Engineer: A phenylalanine on one of the target's loops has several binder residues gathered around it. What are the two proteins?

Analyst: The target is a PqqD family protein from Micrococcus, possibly a single domain of it, and the binder is a 70-residue minibinder. All structures and binding effects here are computed, so none should be taken as an experimental result.

Engineer: Here is the target: MTSAELWTVSPTCAWVEIPQDNDVVVMSFADHQPLTLSPVGALIWSVLVEDRTSDESMLDPPLTPLSTGQIITEVAARVCEQPETVSDGVTAFLEQLERAGILSRSAPE

And the starting design, our first incumbent: SPPTIPPPPNSSPEDRRAFYEMLREIAERAEGDRESRREARRQIREVIALYFRGGRLTPELRALMRRLRQ

A model of the two together, with the target as the first chain:
Amino acid sequence: MTSAELWTVSPTCAWVEIPQDNDVVVMSFADHQPLTLSPVGALIWSVLVEDRTSDESMLDPPLTPLSTGQIITEVAARVCEQPETVSDGVTAFLEQLERAGILSRSAPE
Amino acid sequence: SPPTIPPPPNSSPEDRRAFYEMLREIAERAEGDRESRREARRQIREVIALYFRGGRLTPELRALMRRLRQ
């Protein structure tokens, strides 16, 4: 099952909440083009960062690596949907942020 | 709908390019140690917040960018 892969936020990225629009903007240090997250993306992001705000030390203490399955389960719970309903969207988001250098994926140990 | 959207639409191409260049300069200063990365994140957050608030390179953002380059 591919849902066991572990995801973590890169230590070489930044994010910021934009108060006027409730937007979240994320950026990898290696790819200098920031991404503005949609409301669904911002919700998935809040799961990845354990609901931390960007004005806290985002990686101190370290974030817990999360499996694809754990992320899908938590997102589904927050939007009151079945995991199957959100699975494809969550997976696509995680892969998009991996390509942007914001997330890293690893095999479970 | 897609989980990400492009940068703010009301900025000029020149302003957007200068904004990206500032972010690149800050990110390139982030060395491997934790303190350098933390400072770069703080500076990037401030630059992004001001850019998105104004939708352009406002005088306040330009002043910040000058300070960050010195």

How do they meet?

Analyst: That phenylalanine is the target's F29. The binder's two helices lie against it and against nearby strands carrying V16, V25 and M27, while its N-terminal loop reaches the target's T36 and F93.

Engineer: The first candidate is T4P/I48R. In the binder's loop, T4 grazes target residues 36 to 38, and I48, in the second helix, rests on V16 and V25. What happens?

Analyst: It ranks far lower, with no reliable pose. A charge against two valines is a plausible cause, though the proline may contribute.

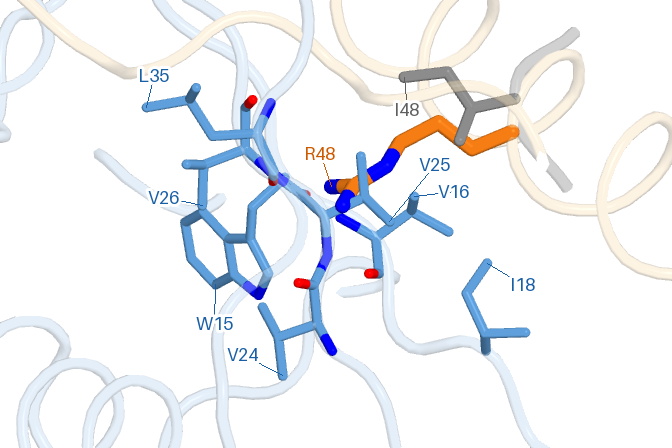
I48R overlaid on the earlier pose near V16 and V25, with the old side chain gray, the new one orange and target residues blue. In every panel, a dashed line is a polar contact in that particular model; the description keeps to bonds found in a majority of the models.

Engineer: What about R41Y/R53A, both in the second helix? R41 hydrogen bonds to the target's P11 backbone and lies against C13, A14, F29 and M58. R53 only brushes Q20.

Analyst: This ranks far below the incumbent, and its placement is uncertain. I suspect position 41, where a rigid ring cannot copy arginine's flexible reach to the backbone.

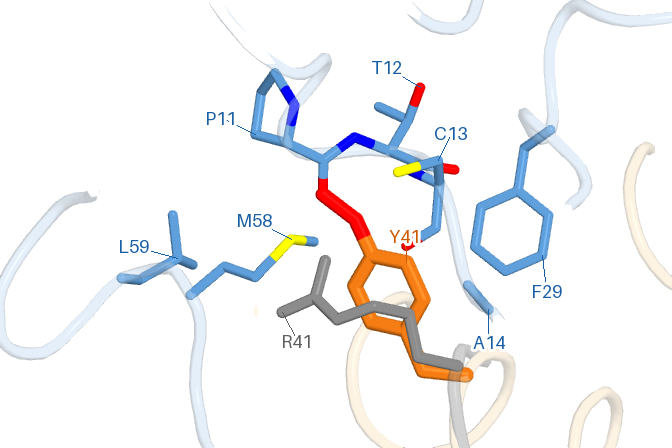
R41Y beside the target's P11, A14 and F29.

Engineer: And I48Y/A49L? I48 sits on the two target valines, and its neighbor A49 just reaches V16.

Analyst: Much lower, again without a dependable pose. Enlarging two adjacent side chains may crowd the target's strands.

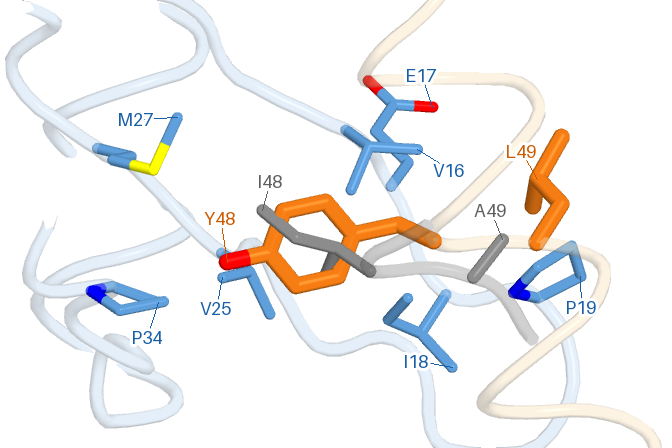
I48Y/A49L with the target's V16, I18 and V25.

Engineer: P6T/I48A changes a loop proline that skims the target's T36 and shrinks that same isoleucine.

Analyst: The candidate ranks far lower and settles into no trustworthy pose. Alanine probably leaves V16 and V25 uncovered, although the threonine's effect cannot be separated out.

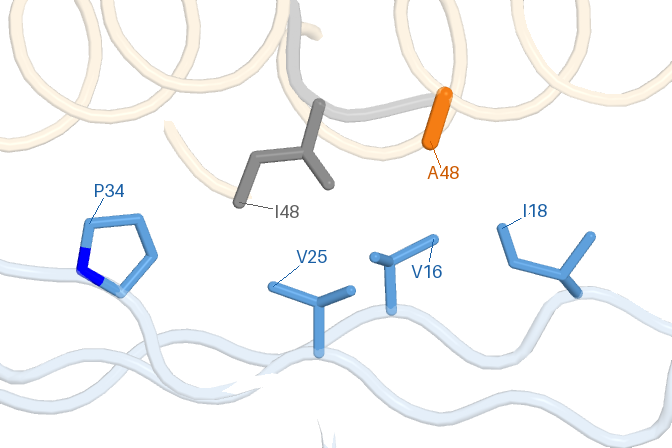
I48A with the target's V16 and V25.

Engineer: How does R37K/I44R do? Both second-helix residues touch the target's F29, and I44 also contacts A14 and M27.

Analyst: It ranks far lower, with no clear docking. Lysine for arginine is conservative, so the likelier problem is burying a charge in the nonpolar patch under position 44.

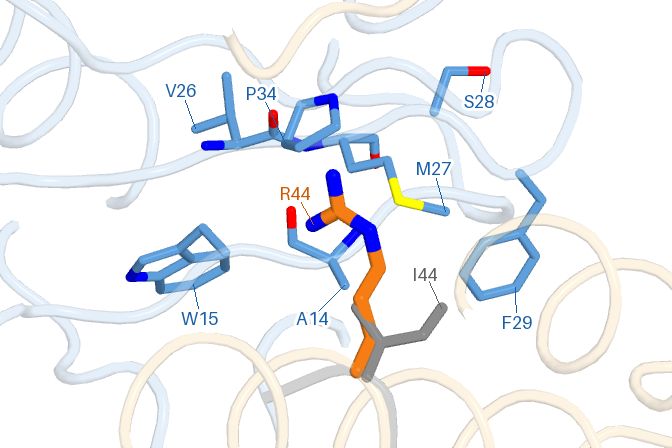
I44R overlaid on the earlier pose near A14, M27 and F29.

Engineer: Next is E39R/I48M, in the same helix. E39 has no stable target contact, and I48 has its two valines.

Analyst: This one ranks higher and becomes the incumbent, so both mutations carry forward. M48 keeps V16 and V25 and adds W15 and P34, while R39 stays off the target. A longer, flexible nonpolar chain seems to fill the patch better, though the charge reversal could also matter.

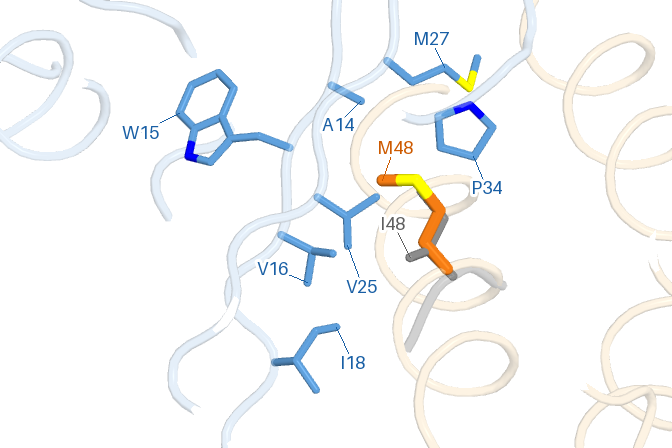
I48M among the target's W15, V16, V25 and P34.

Engineer: Now L23Y/F52I. L23, in the first helix, lies on the target's M27 and P34. F52, in the second, covers I18, V25 and P34.

Analyst: It ranks well below the incumbent, and the pose is unresolved. Tyrosine may be too bulky at 23, or isoleucine too small to replace the ring at 52.

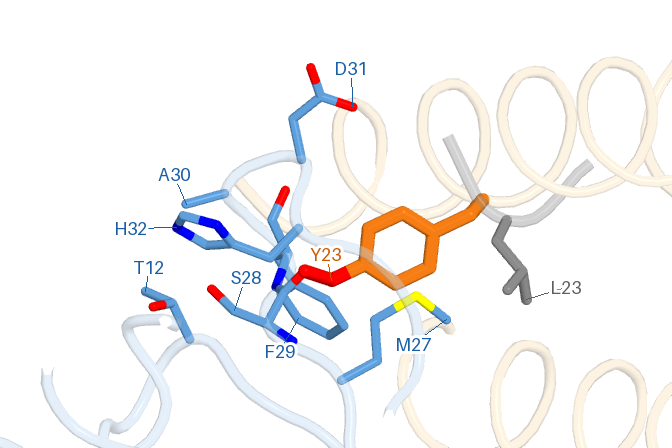
L23Y near the target's M27, F29 and H32.

Engineer: What of S11D/M48V? Loop residue S11 makes no lasting contact, while M48 spans the target's W15, V16, V25 and P34.

Analyst: That ranks lower. V48 retains only the valines, and D11 still touches nothing steadily. The binder's I5 also loses its backbone bond to T36. The shorter reach at 48 fits the idea that length helps, provided the chain is slim and nonpolar.

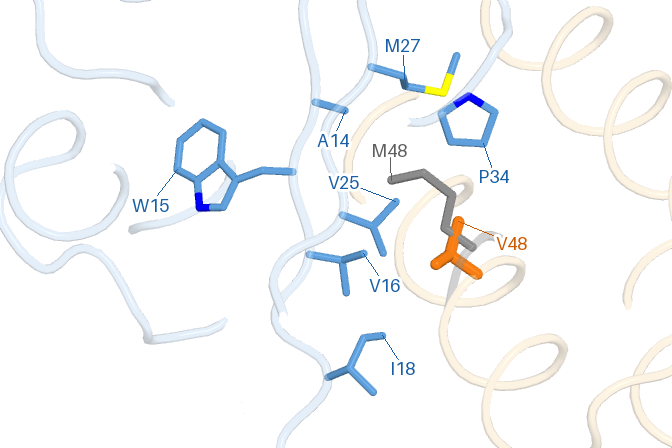
M48V with the target's W15, V16, V25 and P34.

Engineer: Take T4R/R45W. T4 now leans on the target's L35. R45, in the second helix, hydrogen bonds to the W15 and M58 backbones and touches V16.

Analyst: The ranking is far lower, with no credible pose. Tryptophan is unlikely to bridge those two backbone sites, and the larger residue at 4 may also interfere.

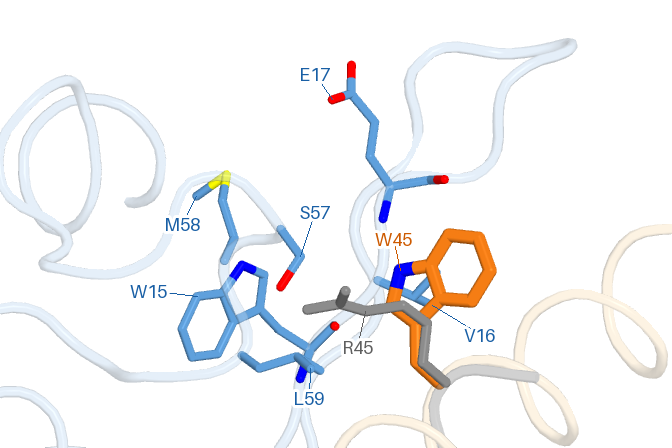
R45W overlaid on the earlier pose near W15, V16 and M58.

Engineer: And P3K/R38T? P3 bonds through its backbone to the target's S38 and touches F93. R38, in the second helix, contacts L59 and forms a salt bridge with D60.

Analyst: They rank about level with the incumbent, which stays. K3 keeps the backbone bonds, the binder's P2 takes over F93, and T38 leaves the target. That salt bridge appears dispensable, perhaps because the binder's R34 and R41 also pair with D60.

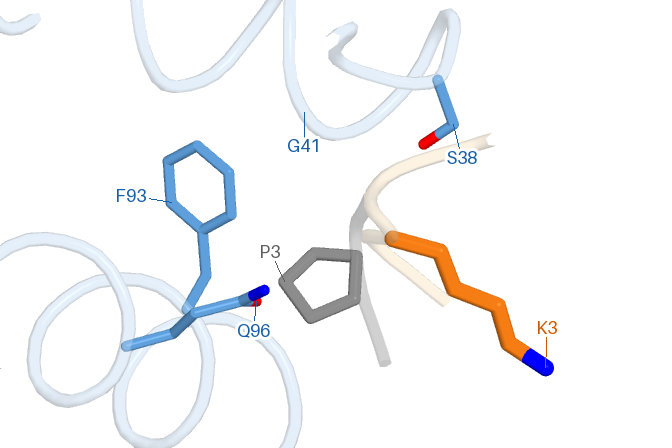
P3K near the target's S38 and F93.

Engineer: Consider Y20K/A30F. Y20, in the first helix, lies on the target's Q33 and P34, and A30, in the loop after it, touches F29.

Analyst: It ranks far lower. K20 hydrogen bonds to Q33 but gives up P34. F30 reaches T12 and F29, while the binder's R41 loses C13 and F29. The added ring may disturb the packing around F29, so new contacts need not mean a better fit.

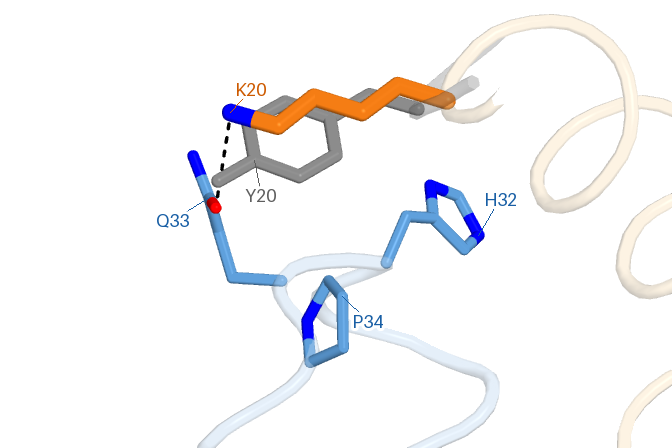
Y20K with the target's Q33 and P34.

Engineer: In R41M/F52T, the arginine being replaced bonds to the target's P11, C13 and L59 backbones, pairs with D60 and touches A14 and F29. F52 covers I18, V25 and P34.

Analyst: Far lower, and no pose is convincing. Methionine has the length but cannot donate those hydrogen bonds, and threonine offers little nonpolar surface. Either loss could be responsible.

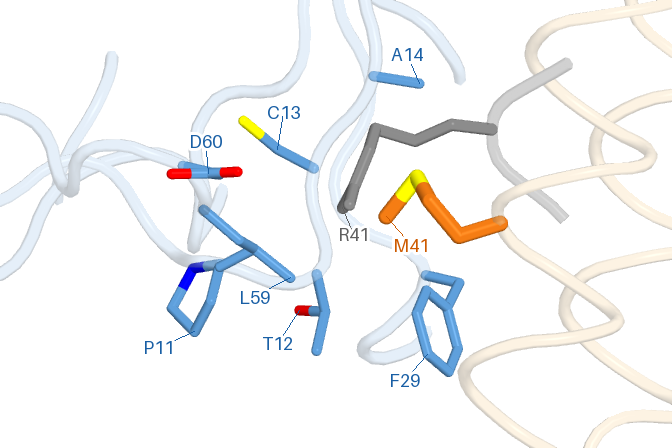
R41M among the target's P11, C13, F29 and D60.

Engineer: What does P3E/R53H do? P3 holds the target's S38 and F93, and R53 is at the fringe by Q20.

Analyst: The ranking is essentially unchanged, and the incumbent stays. E3 keeps both contacts and adds G41, while H53 hydrogen bonds to Q20. Position 3 accepts either charge, probably because its bonds use the backbone.

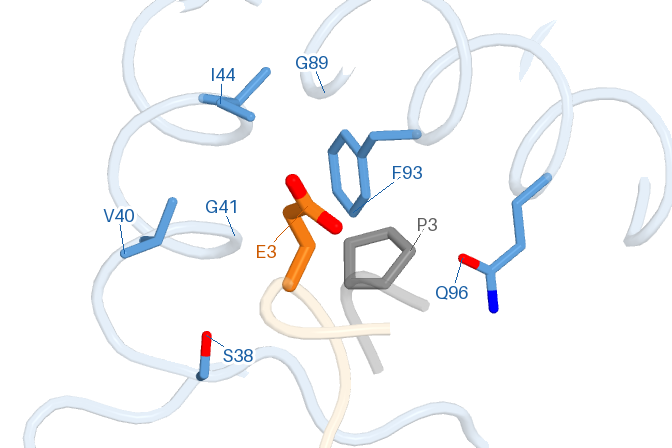
P3E near the target's S38, G41 and F93.

Engineer: Then L23F/R34N. L23 sits on the target's M27 and P34, and R34, in the second helix, has a salt bridge to D60.

Analyst: This candidate ranks much lower. F23 touches the same pair, but the binder's F19 comes off P34, I5 loses L37 and S38, and N34 has no steady partner. Crowding by the ring would fit the L23Y candidate too, but the lost salt bridge is another explanation.

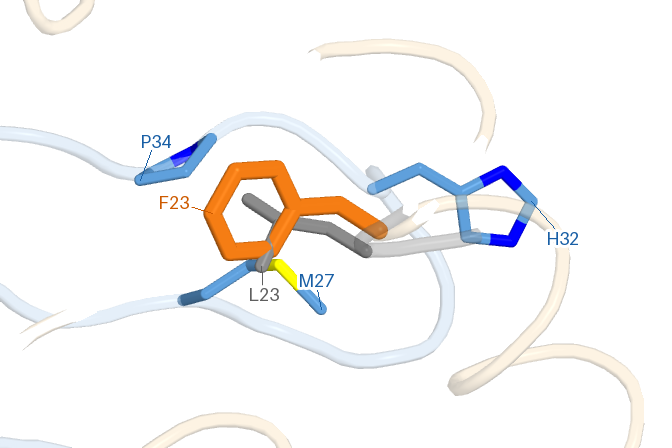
L23F with the target's M27, H32 and P34.

Engineer: How about T4L/A40L? T4 touches the target's L35, and A40, in the second helix, is against F29.

Analyst: It ranks far lower, with no reliable placement. Alanine may be all that fits so close to F29, though both candidates with a larger side chain at 4 also rank poorly.

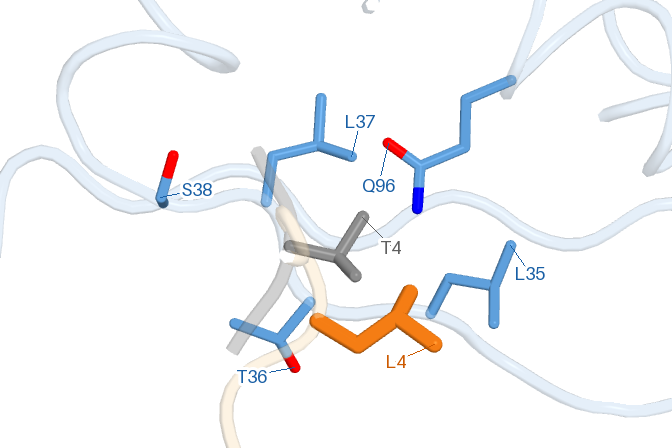
T4L near the target's L35, T36 and S38.

Engineer: A30F/R45F changes an alanine touching the target's F29 and the arginine bonded to the W15 and M58 backbones. Where does it land?

Analyst: Far lower, without a dependable pose. Phenylalanine cannot make the arginine's hydrogen bonds, and A30F also features in an earlier low-ranking candidate, so both are suspect.

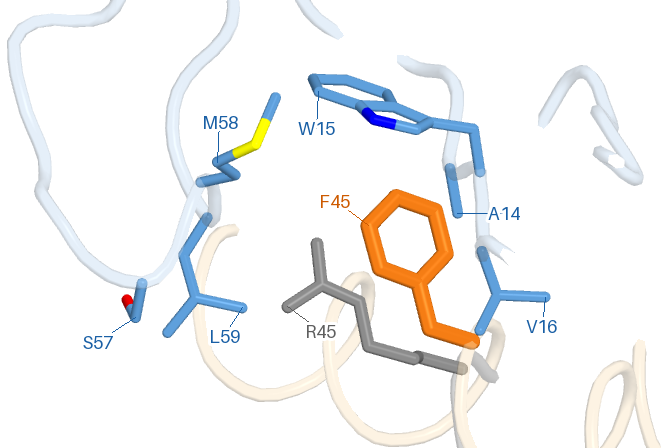
R45F overlaid on the earlier pose near W15, V16 and M58.

Engineer: What about P6A/A18V? Neither P6 in the loop nor A18 in the first helix has a steady target contact in the incumbent.

Analyst: The pair ranks higher and carries forward in a new incumbent. A6 packs against the target's T36 and takes over the backbone bond to it from I5. The binder's T4 gains bonds to S38 and touches V40. Unlike proline, alanine has a backbone NH to donate, which may let the loop shift along the target. V18 makes no steady contact, but an indirect contribution remains possible.

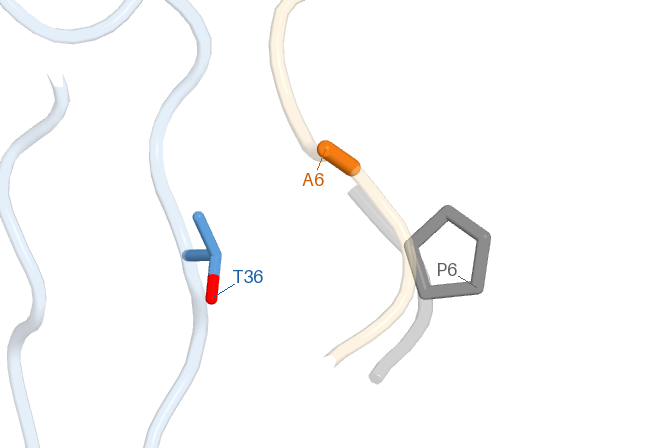
P6A beside the target's T36, with the old binder overlaid on the new pose.

Engineer: Now R24K/R41K. R24, in the first helix, touches the target's H32. R41 bonds to the P11 backbone and lies along C13, A14, F29, M58 and L59.

Analyst: It ranks about the same and is not kept. K24 retains H32, and K41 retains the P11 bond along with A14, F29 and M58. Lysine apparently supplies what tyrosine and methionine cannot, a flexible chain ending in a positive hydrogen-bond donor.

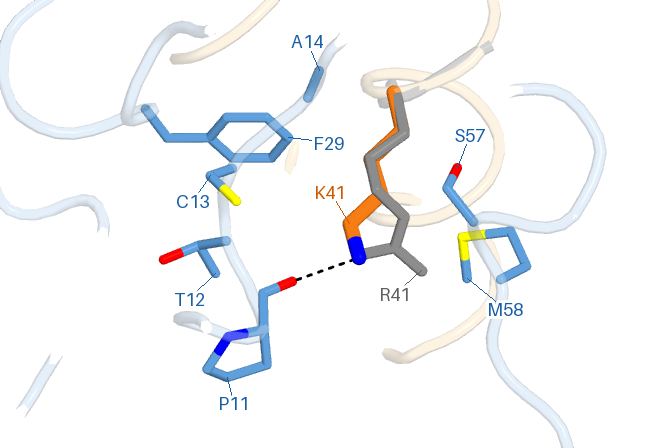
R41K with the target's P11, A14, F29 and M58.

Engineer: And I5L/R24K? I5 now rests on the target's F93, and R24 on H32.

Analyst: This ranks lower, so the incumbent stands. L5 moves to L35 and Q96, the binder's T4 loses V40 and G41, and K24 keeps H32. Since R24K is tolerated in the previous candidate, leucine's different branching is the likelier cause.

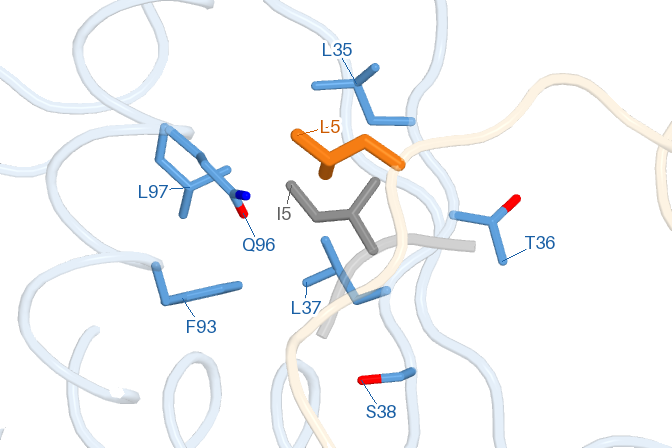
I5L near the target's L35, F93 and Q96.

Engineer: Which design is best overall?

Analyst: The one carrying P6A/A18V/E39R/I48M. It ranks far higher than the start, with a confidently predicted interface. Its sequence is: SPPTIAPPPNSSPEDRRVFYEMLREIAERAEGDRESRRRARRQIREVMALYFRGGRLTPELRALMRRLRQ

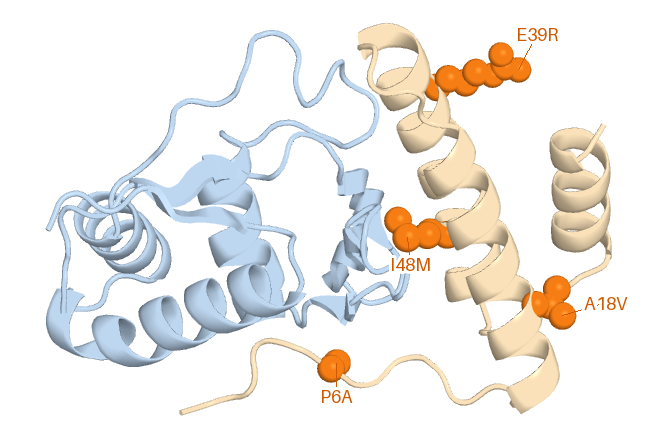
The final complex, with the target pale blue, the binder pale orange and side chains that differ from the start as orange spheres.

Engineer: So what does this target want from a binder?

Analyst: The mutations come in pairs, so single-position lessons are inferences. The predictions favor nonpolar cover over the target's strands and P34, from the binder's L23, I44, M48 and F52, with Y20 alongside. Around the target's F29 they favor small residues at binder positions 30 and 40. Position 41 suits arginine or lysine and position 45 arginine, both reaching the target's backbone. In the N-terminal loop, they favor T4 and A6 pairing with the target's S38 and T36, and isoleucine at 5 against F93. Positions 3, 38 and 53 look tolerant. They disfavor charge at 44 or 48, short side chains at 48 or 52, and aromatic rings at 23, 30, 41, 45 or 48.